# Fitting a helical minibinder to a Hydra protein

An arginine stands out among the largely hydrophobic strand residues that form this site on General transcription factor II-I repeat domain-containing protein 2A-like, from Hydra vulgaris. The structures here are predicted, and every change in binding is computed from them rather than measured.

The target, possibly one domain of the full protein: MYNVNRHYTTKHAATYDKFKDQFRVDKVELLKKNFIGQQSIMKSKVISSYSATKISFLIAESIAKSGQPFSSGDLIKNSIKQFCNEVCPEKIQFAEDLSLSHQTIARRVKDLSKNIELALKEKLCKCEAYSLALDESTDRSDTAQLAIFIRFITSNFEIIEELLDFRHMKGTTKGEDILSEVKKTMIKFDLPETKLSGVTTDGAYSMKGKNIGFVALFKKSINHNILSYHCIIHQEQLCA

The starting 70-residue minibinder: SRRERIFRQMLDILKDDVEEVLKDDDDDDDDDDDDEAEPNVRNSLYALVLLFGDDDDDIEEVDELLRRLR

Predicted complex (target, then binder):
């Protein structure tokens, strides 16, 4: 890949023709040294910034997977600074330059989620049939949360299971509220309703209910028959 | 387990449906516009695997049935 170098040389051939003696070699070597020097300084700054960004993504992923609040990034940064002060004080400026603020962690988690979302959308292009599984819970701040899982079969009869979406519930968690959030997720991922085979639910009273529970409302909203199953096993598998 | 019992009961019913679909193709004239039995059986087999297919051997058994339906 030398297109840029050839392009530069071709465009400036007339300039180089003015230097037909030994002095032209010396001038070219000086320009190379200056360029390499500037390039080395820029590479060092880019590598340092890239490492700090990579670390922020690794820490954000860990926070998200452990279910910790995004404000945990401030505590982690302070712990890193303390480690550097005691073990490697020459690295303290790198620790100071780490951005692990609540806002940075939130951005990193959003970007990670976007990459995962795009990869899942690509796999879903081969979907022949799918089912959804819903898990309603509360986090440590007593906020209701809805985890939506997908299981699908590809044209090659490969079975794929993924966390499809994770939604924070506002106020009440009635069946119609759950239905609204599930429909938003189906639109977000462009899931074809015609390929929906069924839904598995877990936990809350709002999932059941013959006329007003999520399952009843969901089945009414779909133009074909789907299977449903309410799983109690999740509550019985405490120690596995 | 309860999930395994449900899987087995549904699979037994669907096996009968698969055989009925294959028998009709072998014995009857080609009246294909009025019969949606094969797509319905296929979709039911998909639903069975997706909702209750926990064991690889059970899933493979359903895959084999699906291959017979083409």
């Amino acid at each position: 890949m030398y297109n840029v170098n050839r392009h530069y040389t071709t465009k400036h051939a007339a300039t180089y023709d003015k230097f037909k003696d030994q002095f032209r070699v010396d001038k070219v070597e000086l320009l190379k040294k200056n360029f390499i020097g500037q390039q080395s300084i820029m590479k060092s700054k880019v590598i340092s910034s890239y490492s700090a960004t990579k670390i922020s993504f690794l820490i954000a992923e860990s926070i998200a997977k452990s279910g910790q609040p995004f404000s945990s990034g401030d505590l982690i940064k302070n712990s890193i600074k303390q480690f550097c002060n005691e073990v490697c004080p020459e690295k303290i400026q790198f620790a100071e330059d780490l951005s692990l603020s609540h806002q940075t962690i939130a951005r990193r988690v959003k970007d990670l989620s976007k990459n995962i979302e795009l990869a899942l959308k690509e796999k879903l292009c081969k979907c022949e049939a799918y089912s959804l599984a819903l898990d309603e819970s509360t986090d440590r701040s007593d906020t209701a949360q809805l985890a939506i899982f997908i299981r699908f079969i590809t044209s090659n009869f490969e079975i794929i299971e993924e966390l499809l979406d994770f939604r924070h519930m506002k106020g009440t968690t009635k069946g119609e509220d759950i239905l609204s959030e599930v429909k938003k997720t189906m639109i977000k991922f462009d899931l074809p309703e015609t390929k929906l085979s069924g839904v598995t639910t877990d936990g809350a009273y709002s999932m059941k209910g013959k006329n007003i529970g999520f399952v009843a409302l969901f089945k009414k909203s779909i133009n074909h028959n789907i299977l449903s199953y309410h799983c109690i096993i999740h509550q019985e598998q405490l120690c596995a | 387990s309860r999930r395994e019992r449900i899987f087995r009961q549904m699979l037994d019913i669907l096996k009968d449906d698969v055989e009925e679909v294959l028998k009709d193709d072998d014995d009857d004239d080609d009246d294909d516009d009025d019969d949606e039995a094969e797509p319905n059986v296929r979709n039911s087999l998909y639903a069975l695997v997706l909702l209750f297919g926990d064991d690889d051997d059970d899933i493979e058994e359903v895959d084999e049935l699906l291959r017979r339906l083409r």

That arginine is R151, and like every residue numbered above 100 here, it belongs to the target. The binder's second helix lies across the strands around it, the first helix rests against Y229, and the third reaches F157 and I159. Each design is made from and compared with the parent sequence, meaning the best one so far.

1. What does F52K do in the second helix? It is computed to be strongly unfavorable. F52 rests against the target's Y229, whereas the lysine version cannot be placed on the target with confidence. Trading an aromatic ring for a flexible, charged chain probably spoils a hydrophobic contact, and the starting design remains the parent sequence.

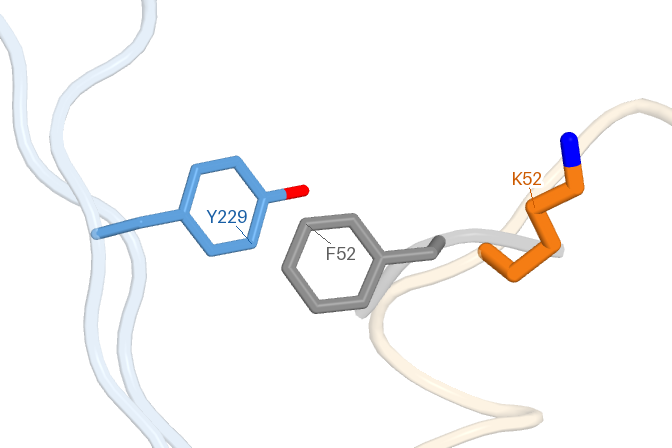
F52K beside Y229, with the old side chain in gray, the new one in orange and the target in blue. Throughout, dashed lines are the polar contacts of just the one model drawn; some don't hold up in repeat predictions, and the text doesn't count them.

2. How does R2E+N43R+L51V fare? This design is computed to be favorable and becomes the parent sequence. V51 keeps the leucine's contacts with G198 and L227, position 2 still only grazes Y229, and position 43 has no lasting partner. Elsewhere, M10 meets L227, Y46 meets F157, and L50 gains a backbone hydrogen bond to S131. The smaller valine may let the helix settle closer, but no single replacement can take the credit.

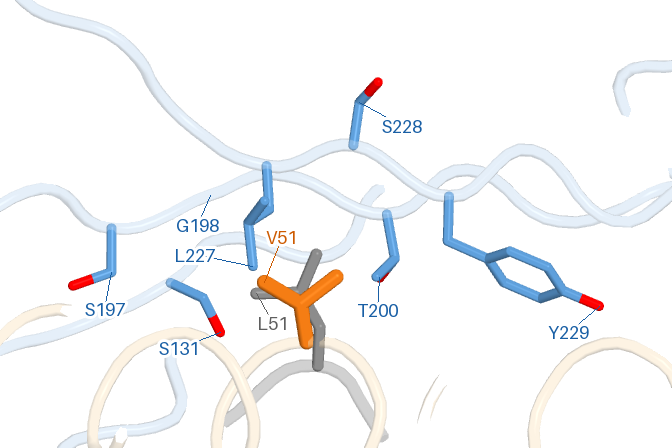
L51V among target residues including S131, G198 and L227.

3. What about D63F, in the third helix? It is computed to be favorable and is carried forward. The aspartate touches only F157, while the phenylalanine spans I153, F157 and I159, a nonpolar patch that plausibly suits a ring better than a charge. R67 and R70 now lean on F157 as Y46 and I59 leave it, and R70 hydrogen-bonds to the backbone of S155.

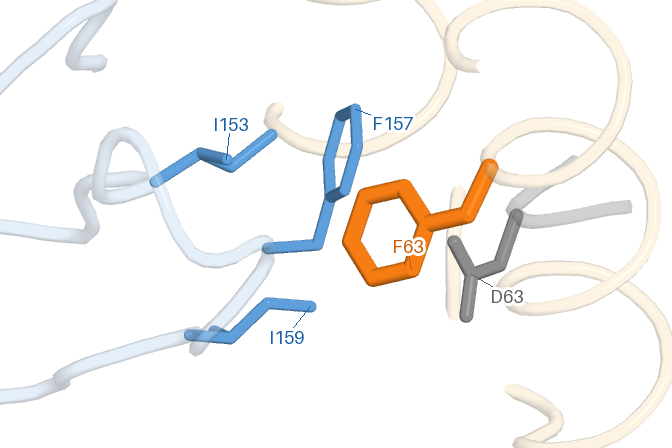
D63F with the target's I153, F157 and I159.

4. What comes of R43H+F63L+L66A? The combination is computed to be unfavorable and is dropped. L63 loses I153 and only brushes F157 and I159, A66 still touches F157, and H43 gives up a faint contact with S197. R70 also loses its bond to S155, and R3 approaches the similarly charged R151. Thinner coverage of the nonpolar patch is a likely cause, though the effects cannot be separated.

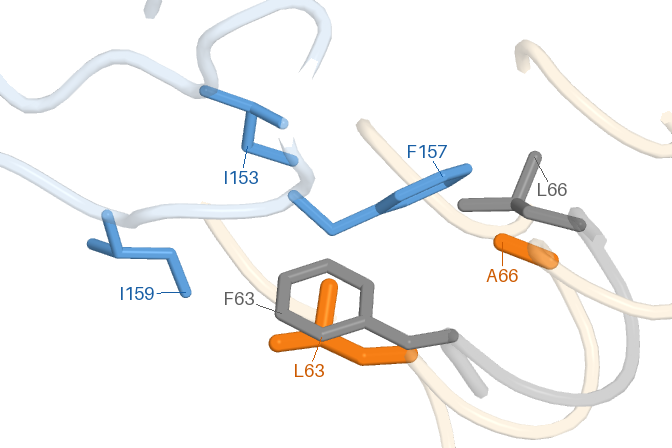
F63L and L66A opposite the target's I153, F157 and I159.

5. How does the interface respond to A47P+L50V+R67E? The result is computed to be strongly unfavorable, with no reliable bound arrangement. In the parent sequence, which stays, A47 touches S197 and L227, R67 touches F157, and L50 nestles among A129, Y130, R151, F152 and I153. Proline may distort the helix and valine may underfill the leucine's space, but any of the three could contribute.

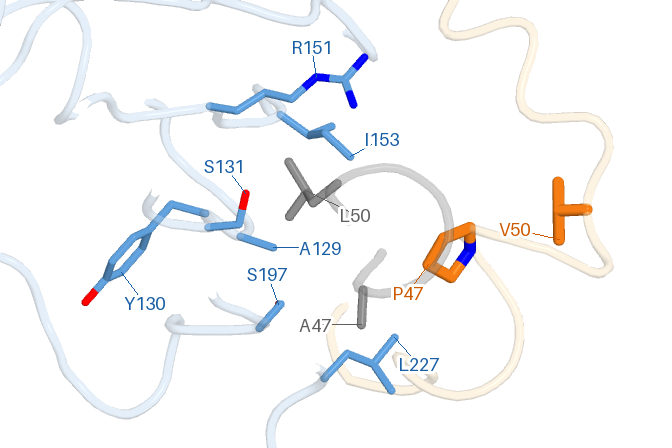
L50V and A47P laid onto the parent sequence's pose, near the target's A129, R151, I153 and L227.

6. Does R3K+D33A+D35E shift the prediction? It is computed to be neutral, so the parent sequence stands. Lysine lies against Y229 as arginine does, and loop positions 33 and 35 make no sustained contact with the target before or after.

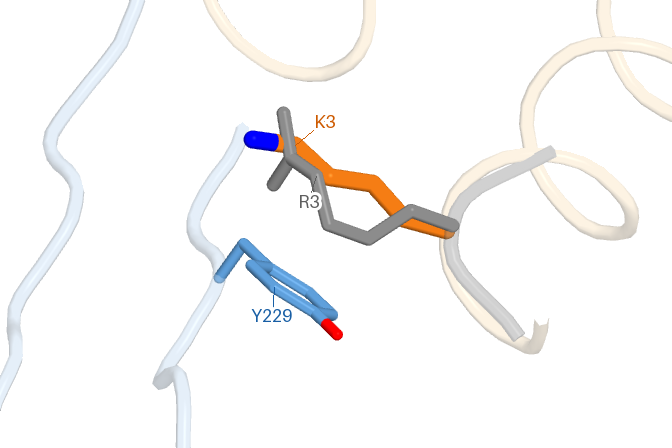
R3K next to the target's Y229.

7. Where does R3K+A47G+I59R lead? This design is computed to be neutral and is not kept. K3 retains Y229, G47 loosens against S197 and L227, and R59 keeps I159 while bringing positive charge near R151. V49 slips off I153, and the backbone bonds from V49 to R151 and L50 to S131 disappear. A new salt bridge between D54 and R151, plus contact between R43 and H224, may offset those losses.

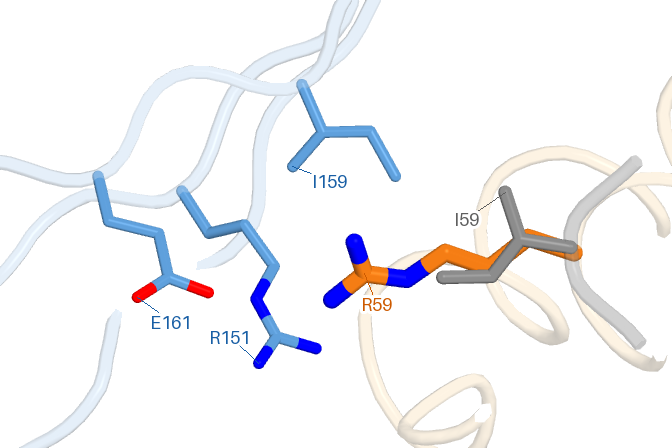
I59R with the target's R151, I159 and E161.

8. What happens when F63Y adds a hydroxyl to the ring? The replacement is computed to be unfavorable, so F63 stays. Tyrosine keeps F157 but loses I153 and I159, and R67 also parts from F157. The polar hydroxyl probably sits poorly beside the isoleucines and shifts the ring away.

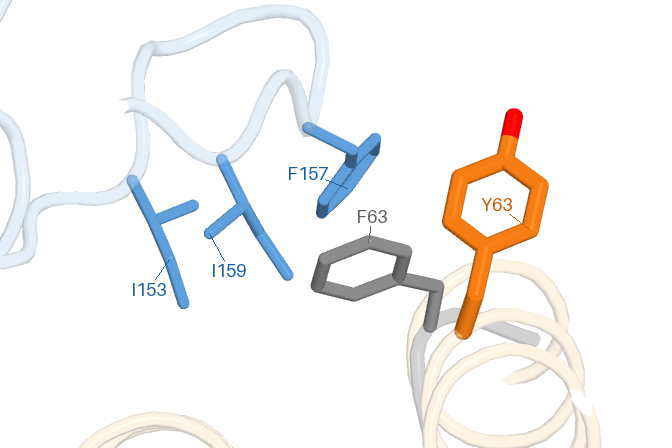
F63Y alongside the target's I153, F157 and I159.

9. What does A47G do alone? It is computed to be neutral, and the parent sequence keeps alanine. Without the methyl group, position 47 only skims S197 and L227. R43 reaches H224, and L50 trades its backbone bond to S131 for a packing contact, so small gains and losses may cancel.

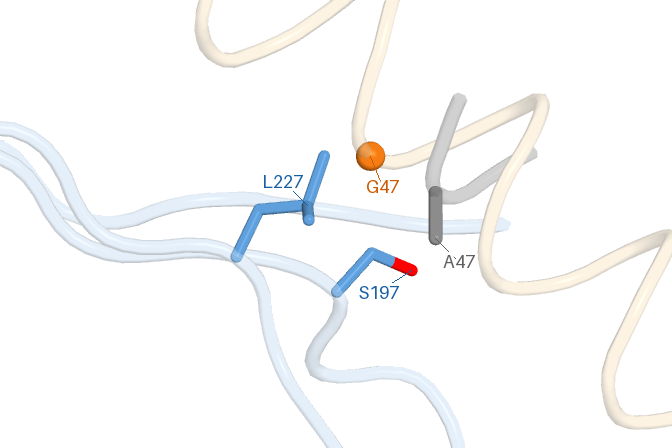
A47G near the target's S197 and L227.

10. Does R42M matter? The computed effect is neutral, and the replacement is left behind. Although position 42 belongs to the second helix, neither side chain engages the target steadily, which probably explains why the charge is dispensable.

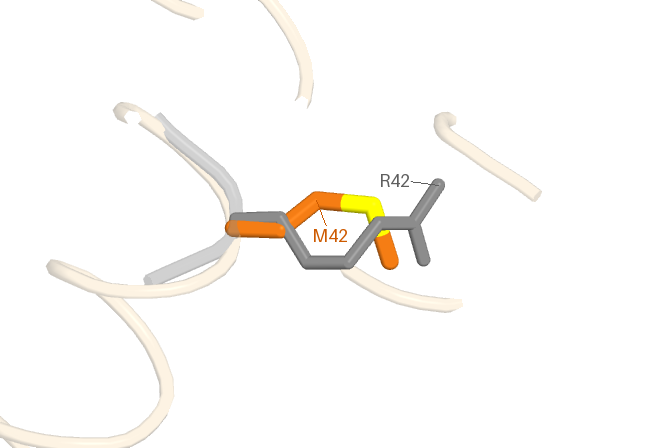
R42M, with the old binder laid onto the new pose and no target residue near enough to draw.

11. And R3K by itself? It too is computed to be neutral, leaving R3 in place. Both side chains are long and positive and both lie against Y229, so this contact does not appear to need arginine's particular head group.

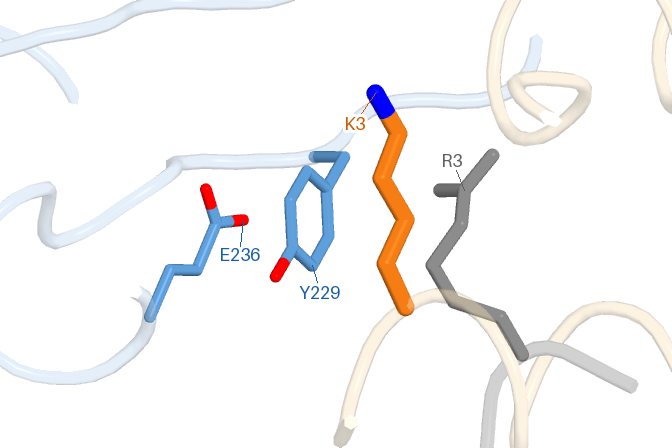
R3K with the target's Y229 and E236.

12. How does E19D+S44N+I59R compare? It is computed to be neutral and is not adopted. Positions 19 and 44 stay clear of the interface. R59 keeps I159 and forms a salt bridge with E161, but it also sits near the positive R151, while V49 loses both its backbone bond to R151 and its contact with I153. The attraction may simply balance these costs.

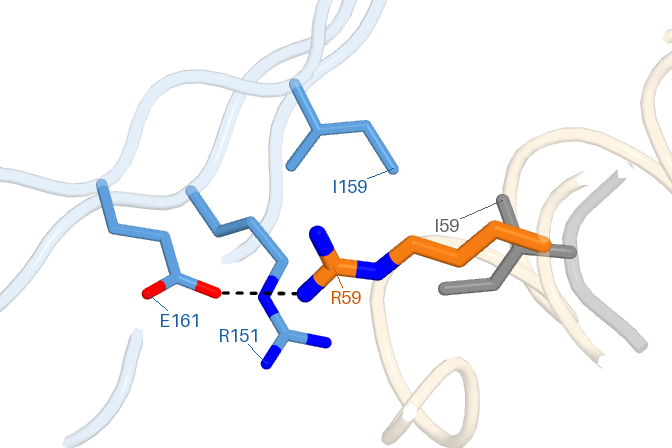
I59R amid the target's R151, I159 and E161.

13. What is the effect of M10E+R43N+F52W? The design is computed to be unfavorable and is set aside. E10 loses the methionine's contact with L227, and W52 keeps Y229 but also leaves L227. Neither N43 nor A47 now touches S197, and R3 moves near R151. Uncovering the hydrophobic L227 is a plausible cause, though no replacement is tested alone.

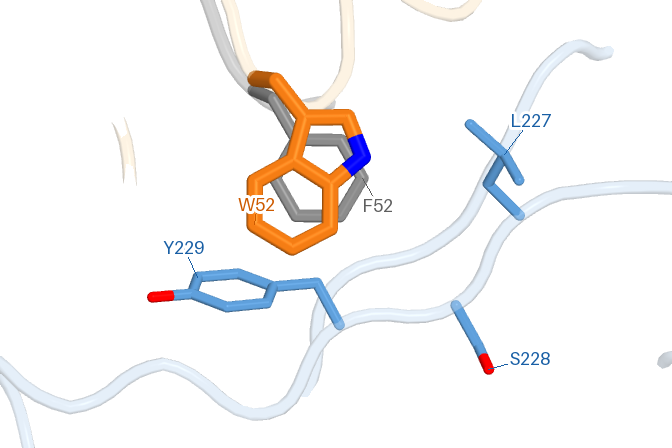
F52W beside the target's L227, S228 and Y229.

14. How does another ring in the third helix, L66F, play out? It is computed to be unfavorable, so L66 remains. F66 still touches F157, but R67 and R70 both lose that residue, and R70's bond to S155 goes too. The bulkier side chain seems to displace the binder's tail.

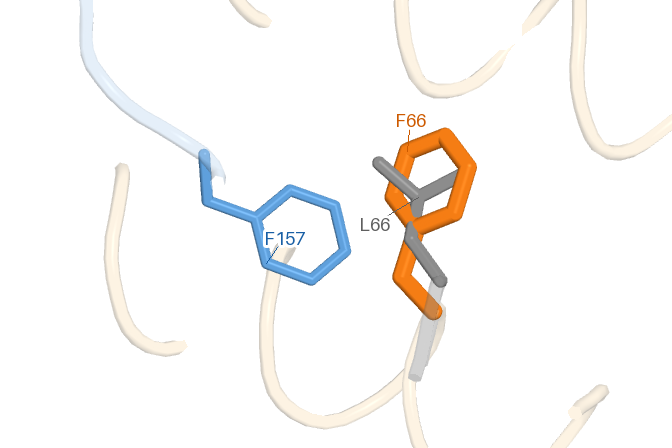
L66F against the target's F157.

15. What does L50F do at the center of the site? The replacement is computed to be strongly unfavorable and is discarded. Phenylalanine keeps the leucine's neighbors and adds packing with S131 and S197, yet its backbone bond to S131 vanishes, as does V49's to R151. R3 leaves Y229 and Y46 leaves E128. Despite some new contacts elsewhere, the ring probably wedges the helix out of position.

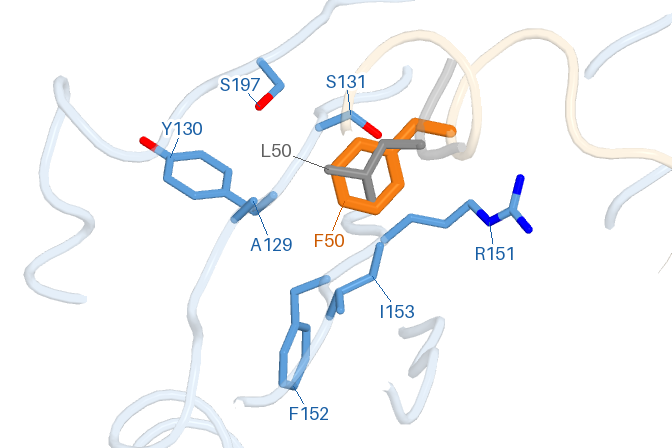
L50F surrounded by target residues including A129, S131, R151, I153 and S197.

16. What follows from M10I+F52L+G53A? This set is computed to be unfavorable, and the parent sequence holds. I10 loses L227 and R3 drifts toward the positive R151, while L52 still meets L227 and Y229 and A53 keeps the backbone bond to R151. Losing methionine's reach, the aromatic ring or glycine's flexibility could each matter, and the contacts do not settle which.

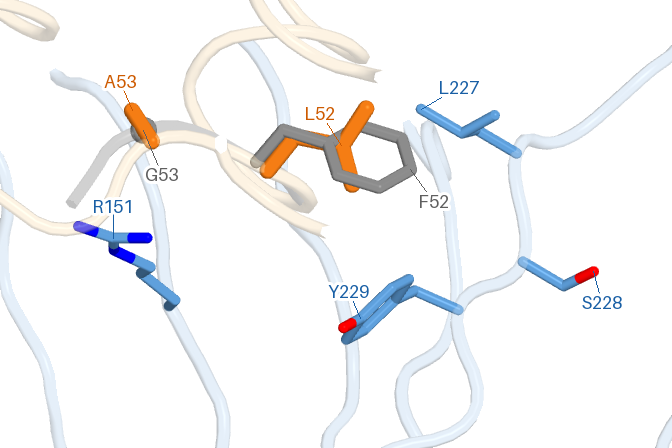
F52L and G53A with the target's R151, L227, S228 and Y229.

The best design overall is the third, which carries R2E+N43R+L51V+D63F. It is computed to be favorable relative to the start, and its interface is predicted with confidence.

Its sequence: SERERIFRQMLDILKDDVEEVLKDDDDDDDDDDDDEAEPNVRRSLYALVLVFGDDDDDIEEVFELLRRLR

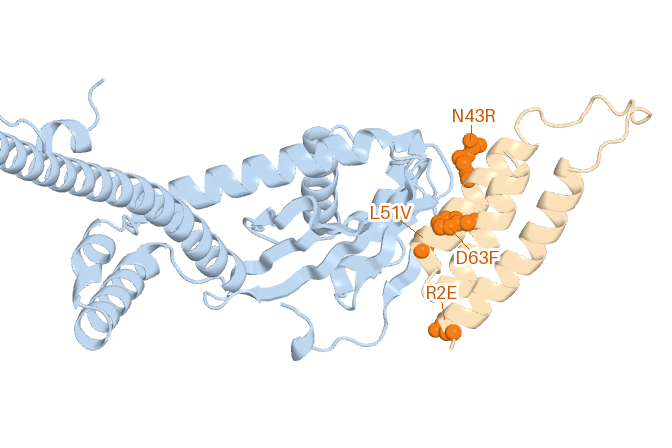
The whole final complex, with the target in pale blue, the binder in pale orange and side chains that differ from the start as orange spheres.

For this target, the predictions favor closely fitted hydrophobic side chains around a set of backbone hydrogen bonds, from V49, L50 and G53 to R151 and from L50 to S131. Leucine is preferred at the central position 50. On one flank, F52 meets L227 and Y229, with M10 and V51 also covering L227. On the other, phenylalanine at 63 spans I153, F157 and I159, while leucine at 66 appears to leave room for R67 and R70.

The predictions argue against lysine at 52, aspartate or tyrosine at 63, and the extra bulk of phenylalanine at 50 or 66. Proline in the second helix is suspect, though it appears only alongside other replacements. Positions 3, 42 and 59 tolerate the replacements tried, as do the acidic loop and, with glycine, position 47. Across the site, the fit of a side chain seems to count for more than how much of the target it touches.